The site on this MmcQ/YjbR family DNA-binding protein from Chitinophaga posed a problem of mixed chemistry. Its helices and adjoining loops set aromatic and aliphatic side chains among charged and polar ones, so a binder had to cover greasy surface without stranding groups that need water or a partner.

Target: MSHSYNSGWPADVYLCDMVTVNTFRRICLSLPEVEEVLHWGHPAFRTKRKIFTTLREQERRANFGFTPQEQAAFCQADSESFFPVEGGWGRQGWTTVDLQKVEEAMLSNAIQSAWYGAAPPKLQAAWREKNGL

Starting nanobody: EVQLVESGGGLVQPGRSLTLSCAASGFTISNNVVGWYRQAPGKQRELVAAILKSQKLYADSVKGRFTISRDNAKNSIYLQMNSLRPEDTALYYCAAGLFLTPLRIDYWGQGTQVTVSS

Computed backbone of the complex, before any changes:
């Protein structure tokens, strides 16, 4: 889609897209015991147990290590933003999000859901308690 | 003790309306993802509608016909179901939890039956 090219607008539109990527990183790093690492040359976020999400900054996409049940729920709830990764990884639950389409509340819930599945039981329990559960 | 109790189900004719209610006790719903799921015989439980912070989400099959709402003062969740169709026949569950998807740690009601038949 071509942008409206007033003298100030293209740069402002580009900066808004980059803020979305920065928002993704900030949410991931706000979670307990999350580290950012490189995975095949791309940013990835992990607990001590495993990587739960990877970031494709230039494509403005991310991939989540969802269960098949999580994949189904997010794809059903927001099919414009979420879709399975192709091939065997997708069949196991790995799911792509388009950061340009997803709303922040949905994104935050998706990041937390993937993190929770990767978190050890002690962190899972602490997170439930912190959120009144 | 945590409970979700659904009510308002019943037998209705196609085109009619029902309001489902879900009363929560033992926790506060305002801090959670809350929603309605349904399960028809022989099928998997599916999301119908959910509230995620201020965002309301609907399955494509119910958009424009169903409305979810939350009353934090009454600690209750509602589903207004208009223009009911036979394919809406299912056991409807209220759910609350941290995430959009149900997990083993989430809270579920016992379900209320909705049957849409001539």
């Amino acid at each position: 889609m071509s942008h409206s090219y007033n003298s100030g607008w293209p740069a402002d539109v580009y900066l808004c897209d980059m803020v979305t990527v920065n928002t993704f990183r900030r949410i991931c790093l706000s979670l307990p015991e999350v580290e950012e690492v490189l995975h095949w040359g791309h940013p990835a976020f992990r607990t001590k147990r495993k990587i739960f999400t990877t970031l494709r900054e230039q494509e403005r996409r991310a991939n989540f290590g969802f269960t098949p049940q999580e994949q189904a729920a997010f794809c059903q709830a927001d099919s414009e933003s979420f879709f399975p990764v192709e091939g065997g990884w997708g069949r196991q639950g790995w799911t792509t999000v388009d950061l340009q389409k997803v709303e922040e509340a949905m994104l935050s819930n998706a990041i937390q859901s993937a993190w929770y599945g990767a978190a050890p039981p002690k962190l899972q329990a602490a997170w439930r308690e912190k959120n009144g559960l | 003790e945590v409970q979700l109790v659904e009510s308002g189900g019943g037998l209705v004719q196609p085109g009619r309306s029902l309001t489902l209610s879900c009363a929560a006790s033992g926790f506060t719903i305002s801090n959670n993802v809350v929603g309605w799921y349904r399960q028809a015989p022989g099928k998997q439980r599916e999301l119908v509608a959910a509230i995620l912070k201020s965002q309301k989400l609907y399955a494509d099959s119910v958009k424009g016909r169903f409305t979810i709402s939350r009353d934090n003062a009454k600690n209750s969740i509602y589903l207004q179901m208009n223009s009911l169709r036979p394919e809406d026949t299912a056991l409807y569950y209220c759910a609350a939890g941290l995430f959009l998807t149900p997990l083993r740690i989430d809270y579920w009601g016992q379900g209320t039956q909705v049957t849409v038949s001539s």

All structures and binding outcomes here were computed, and none had experimental support. Numbering runs sequentially along each chain, not by an antibody scheme. Each trial was compared with the reference, the best design up to that point.

## Trial 1: position 52

The substitution L to Y at position 52 replaced a CDR2 leucine lying against target A105, M106 and N109. The predicted verdict was reduced binding. No reliable pose emerged, so crowding by the ring was only a guess.

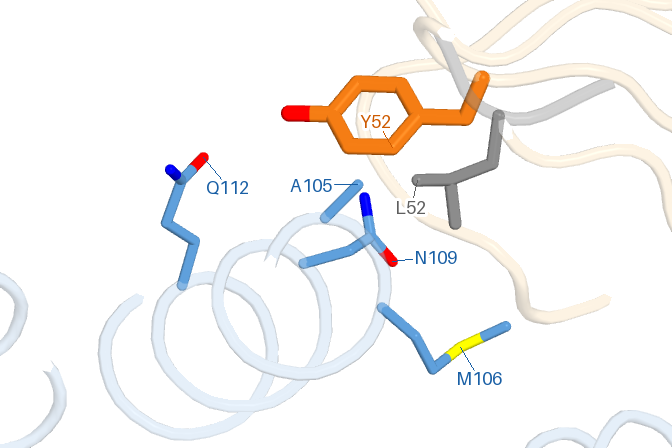
L to Y at position 52, with the old side chain gray, the new one orange, and target A105, M106, N109 and Q112 blue. Throughout, dashed lines are the polar contacts of just the one model drawn; the text counts only contacts that most of the models share.

## Trial 2: position 99

In CDR3, F to S at position 99 removed a ring resting on target Q112, S113 and Y116. Modelled affinity was severely compromised. The binder could not be placed with confidence, which suggested that the ring's broad nonpolar face had been an anchor.

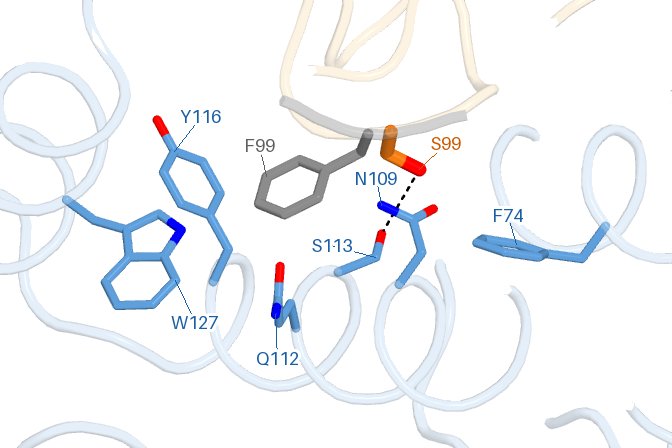
F to S at position 99, with target Q112, S113 and Y116.

## Trial 3: positions 32 and 101

N to R at position 32, in CDR1, came with T to S at position 101, in CDR3. The asparagine had touched target L133, and the threonine target E70. Together they strengthened predicted binding, and the variant became the reference. Both contacts survived, and binder R32 added hydrogen bonds to the target backbone at N131 and G132. Arginine's reach may have helped, but neither substitution was tested alone.

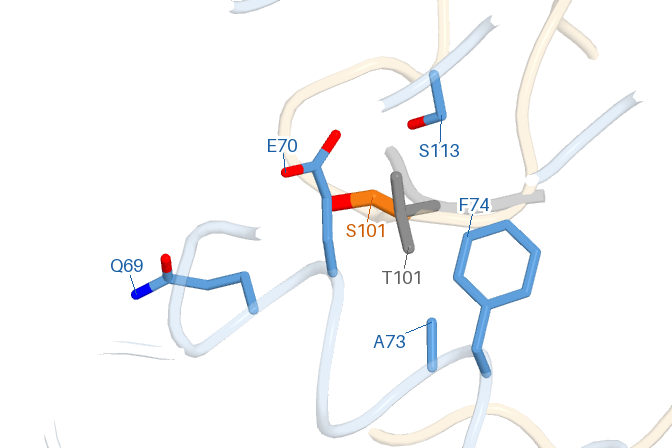
T to S at position 101, with target Q69, E70 and A73.

## Trial 4: position 100

L to F at position 100 enlarged a CDR3 residue seated on target F74 and M106. With it, the modelled complex was weaker. The ring reached target A77 and its backbone hydrogen-bonded to N109, but binder L47, L52 and Q55 all lost contacts, as though the bulk had nudged them away.

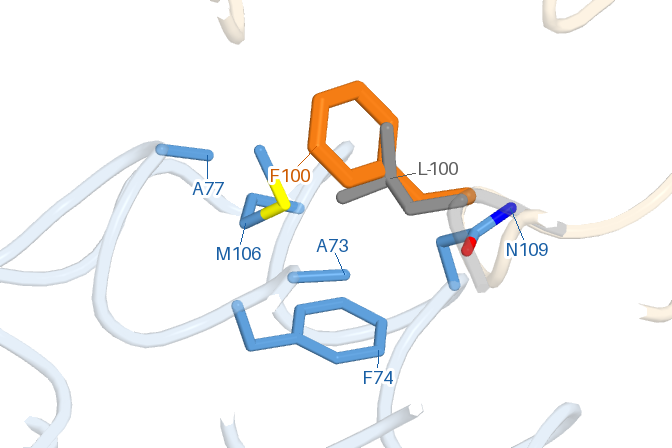
L to F at position 100, with target F74, A77 and M106.

## Trial 5: position 100

L to G at position 100 stripped away the same side chain from target F74 and M106. Relative to the reference, the variant was predicted to bind far worse. It had no dependable pose; glycine presumably left a hydrophobic gap and loosened the loop.

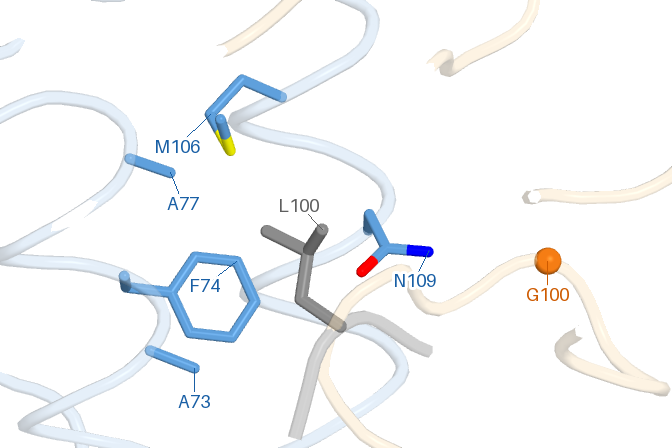
L to G at position 100, laid onto the earlier design's pose beside target F74 and M106.

## Trial 6: position 58

Y to L at position 58 altered a CDR2 residue that only grazed target Q76 and A77. The computed verdict was essentially unchanged binding, and tyrosine stayed. Leucine was just as peripheral, which probably explained the indifference.

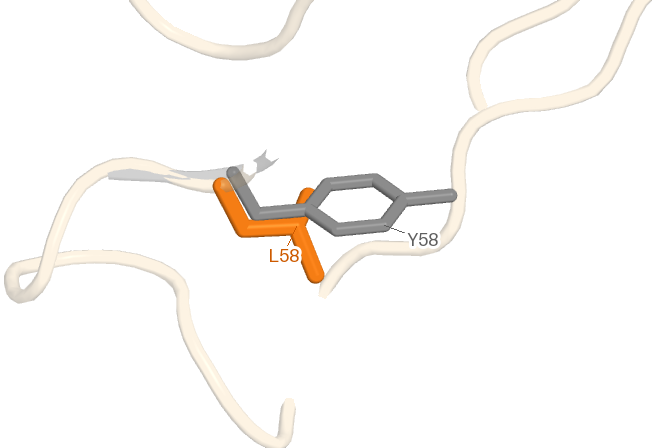
Y to L at position 58, with no target residue near enough to draw.

## Trial 7: position 52

L to F at position 52 replaced the leucine against target A105, M106 and N109. Predicted affinity was compromised. Phenylalanine kept A105 and N109 but lost M106, and although binder L98 gained target R128, binder Q55, L57 and S101 shed contacts. Taken with the tyrosine result, this suggested a spot better shaped for leucine than for a flat ring.

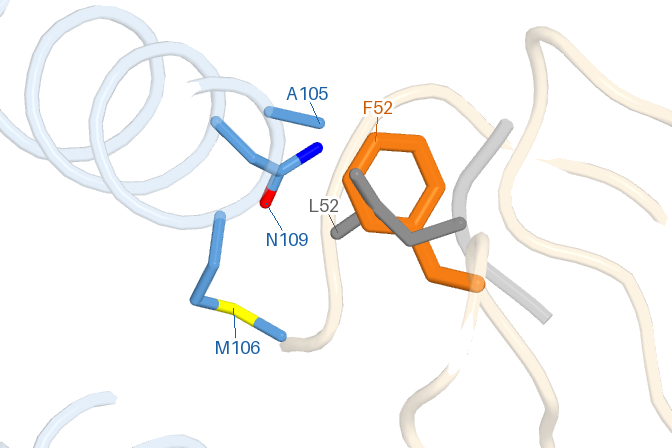
L to F at position 52, with target A105, M106 and N109.

## Trial 8: position 57

L to D at position 57 put an acid where a CDR2 leucine had met target A77 and M106. It greatly weakened predicted binding, and no trustworthy pose was found. A carboxylate was probably costly to bury on this nonpolar patch, particularly near target D78.

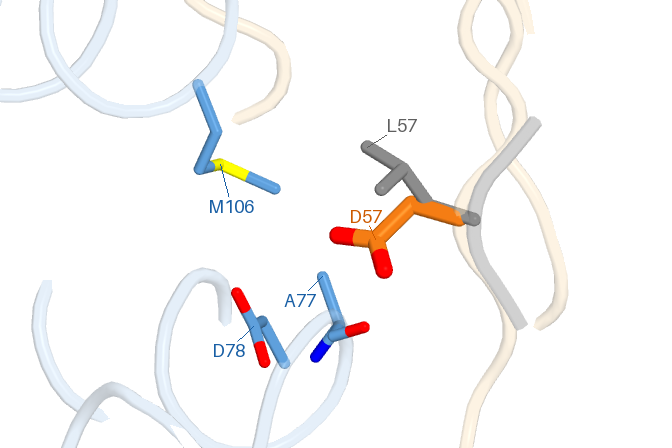
L to D at position 57, laid onto the earlier design's pose beside target A77, D78 and M106.

## Trial 9: position 101

S to A at position 101 took the hydroxyl off a residue touching target E70. The modelled complex was tighter, and alanine was carried forward. It still touched E70, but its neighbours rearranged: binder L103 moved from target Q69 to Y116, binder I105 met target R128, and binder R104 lost target Y116 and its salt bridge to E70. These trades gave no clear explanation, though a methyl group may have been cheaper to bury.

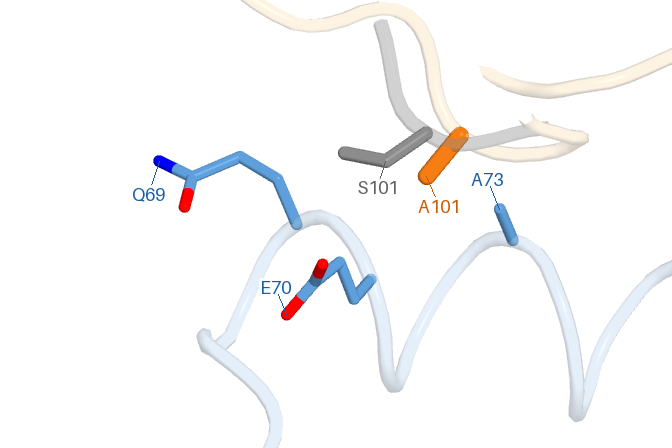
S to A at position 101, with target Q69, E70 and A73.

## Trial 10: positions 98 and 99

L to I at position 98 accompanied F to M at position 99. The leucine had touched target N131 and L133 and bonded through its backbone to N109, while the phenylalanine covered target Q112, S113 and Y116. Against the reference, the pair was expected to bind far worse. Without a credible pose, neither isoleucine's branching near the backbone nor the missing ring could be singled out.

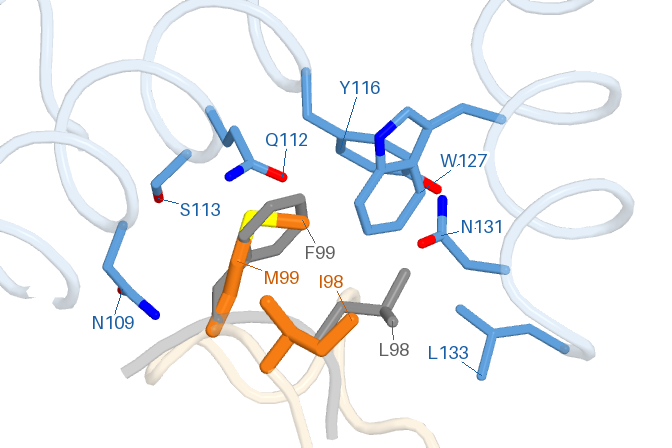
L to I at position 98 and F to M at position 99, with target N109, Y116 and L133.

## Trial 11: position 57

L to Y at position 57 exchanged the leucine on target A77 and M106 for a phenol. The predicted verdict was improved binding, giving a new reference. Tyrosine retained that packing and hydrogen-bonded to target E103, while binder L100 gained target A77. A nonpolar ring with a polar tip seemed to suit a greasy patch edged by an acid.

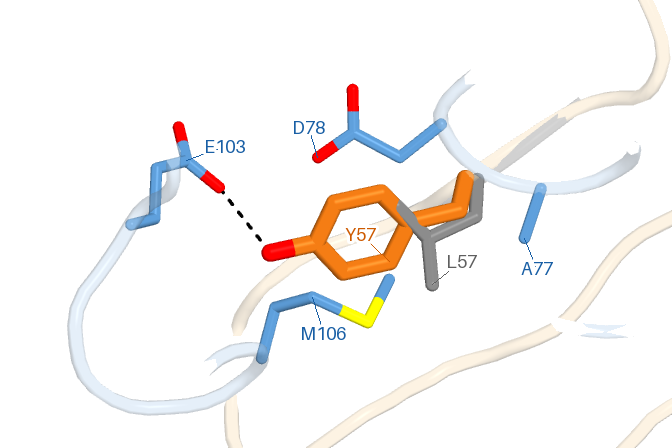
L to Y at position 57, with target A77, E103 and M106.

## Trial 12: positions 57 and 105

Y to V at position 57 and I to V at position 105 shortened the tyrosine on target A77, M106 and E103 and a CDR3 isoleucine on target R128. Computed affinity fell. The valines still touched A77, M106 and R128, but the E103 hydrogen bond disappeared and binder L100 left target A77. The missing bond was a plausible cause, though the pairing left that open.

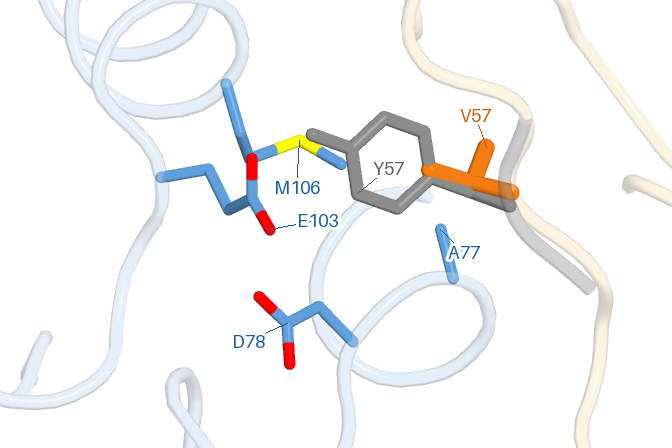
Y to V at position 57, with target A77, E103 and M106.

## Trial 13: positions 57 and 100

Y to R at position 57 was combined with L to T at position 100. Between them, the old residues had covered target A73, F74, A77 and M106 and hydrogen-bonded to E103 and N109. The pair sharply weakened predicted binding and left the pose uncertain. More polar side chains likely suited this hydrophobic surface poorly, but their separate effects were unknown.

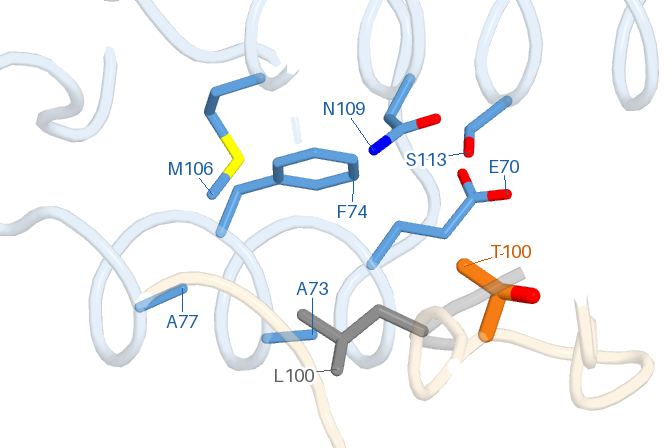
L to T at position 100, with target A73, F74, A77 and M106.

## Trial 14: position 103

L to D at position 103 placed a charge where a CDR3 leucine had leaned on target Y116. The predicted complex was tighter, and this became the reference. Aspartate hydrogen-bonded to target T67 and lay against Q69, with a backbone hydrogen bond there too. Binder R104 regained target Y116 and the E70 salt bridge. This polar network apparently outweighed packing lost by binder L100 and I105.

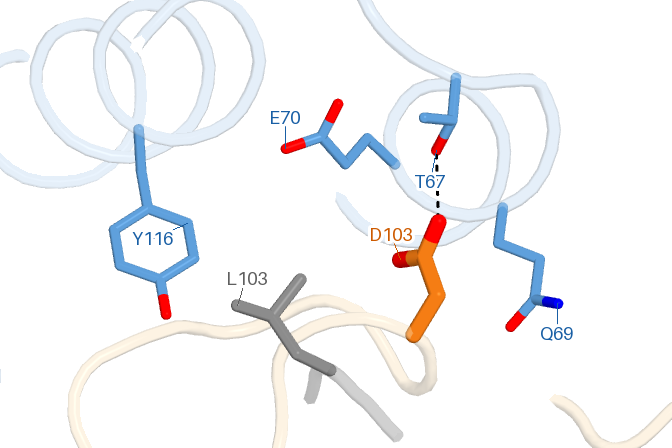
L to D at position 103, with target T67, Q69, E70 and Y116.

## Trial 15: position 101

A to L at position 101 enlarged the residue against target E70. Relative to the reference, it was predicted to bind worse. Leucine also reached target Q69, but binder D103 lost its hold on target T67 and Q69, so the bulk probably displaced a more useful neighbour.

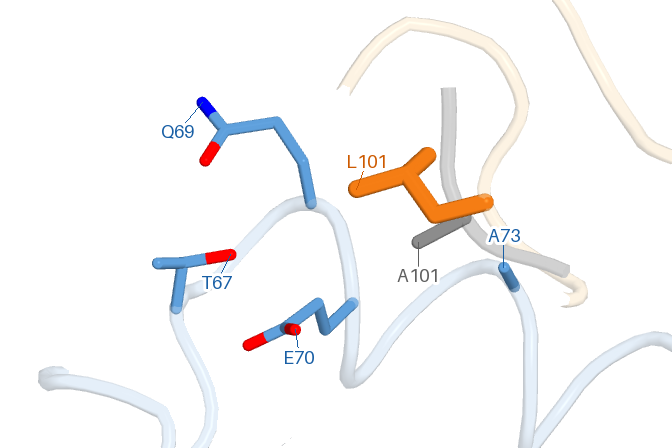
A to L at position 101, with target T67, Q69 and E70.

## Trial 16: position 32

R to Q at position 32 replaced the arginine that touched target L133 and bonded to the backbone of N131 and G132. The modelled verdict was about the same binding, and arginine stayed. Glutamine merely brushed N131 and L133, implying that those hydrogen bonds contributed little in this reference.

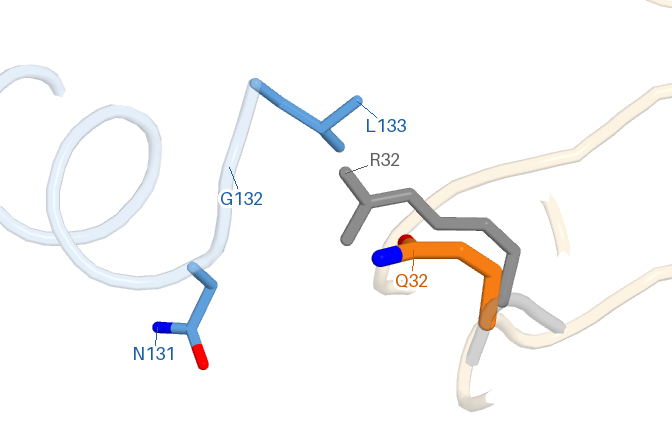
R to Q at position 32, with target N131, G132 and L133.

## Trial 17: position 101

A to T at position 101 restored the starting residue where alanine met target E70. Predicted affinity was compromised. Threonine hydrogen-bonded to the target backbone at Q69 and E70, yet binder D103 lost its backbone bond with Q69. As with leucine, a larger residue seemed to gain contacts at that neighbour's expense.

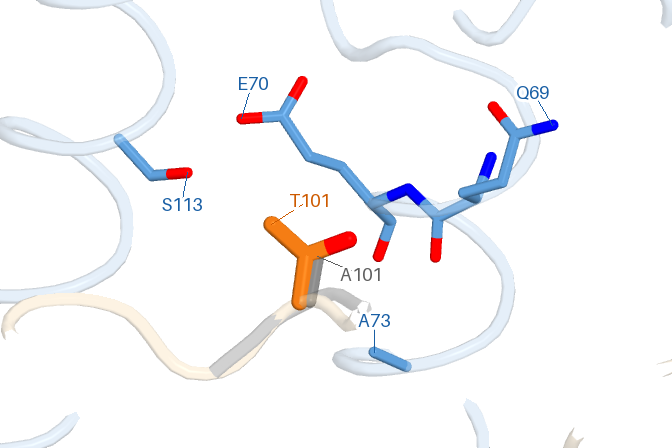
A to T at position 101, with target Q69, E70 and A73.

## Trial 18: position 55

Q to K at position 55 added a positive charge to a CDR2 residue touching target E103. It left predicted binding roughly unchanged and was not kept. Lysine touched E103 without forming a salt bridge, perhaps explaining why the charge bought nothing, and binder R32 lost its bond to target G132.

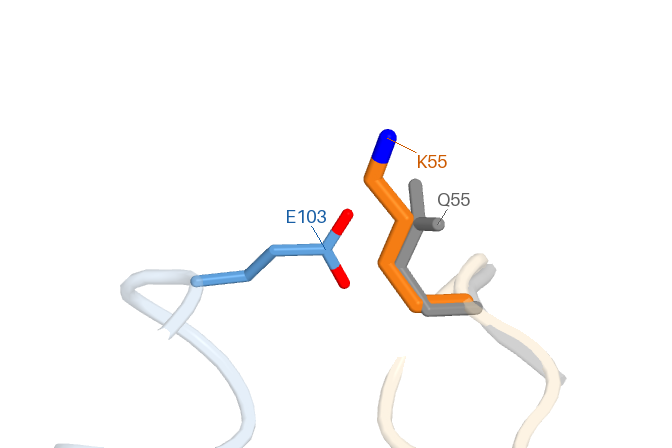
Q to K at position 55, with target E103.

## What the predictions favored

The best design carried R32, Y57, A101 and D103, and was predicted to bind far better than the start, with a confidently modelled interface.

Final nanobody: EVQLVESGGGLVQPGRSLTLSCAASGFTISNRVVGWYRQAPGKQRELVAAILKSQKYYADSVKGRFTISRDNAKNSIYLQMNSLRPEDTALYYCAAGLFLAPDRIDYWGQGTQVTVSS

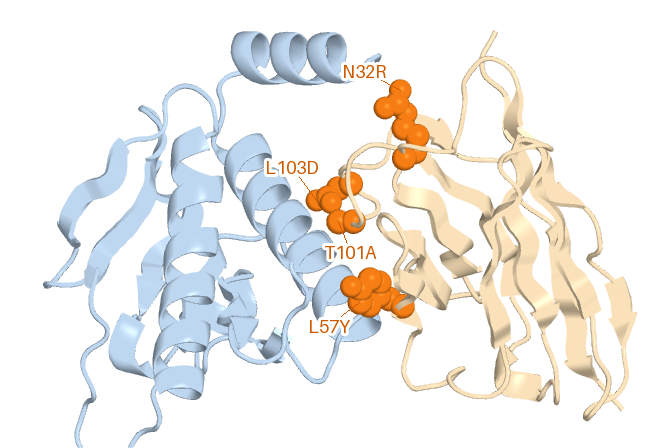
The whole final complex, with the target pale blue, the binder pale orange, and side chains that differ from the start as orange spheres.

The predictions favored a closely fitted hydrophobic centre: binder L100 on target F74 and M106, binder L52 on target A105, M106 and N109, and binder F99 on target Q112, S113 and Y116. Around it they favored selected polar contacts, with tyrosine at binder position 57 both packing and reaching target E103, and aspartate at binder position 103 engaging target T67 and Q69. Binder position 101 did best with alanine, apparently leaving room for that aspartate.

Binder positions 32, 55 and 58 tolerated the single substitutions tried. The predictions argued against rings at binder positions 52 and 100, loss of the large nonpolar side chains at 99 and 100, an acid at 57, and extra bulk at 101.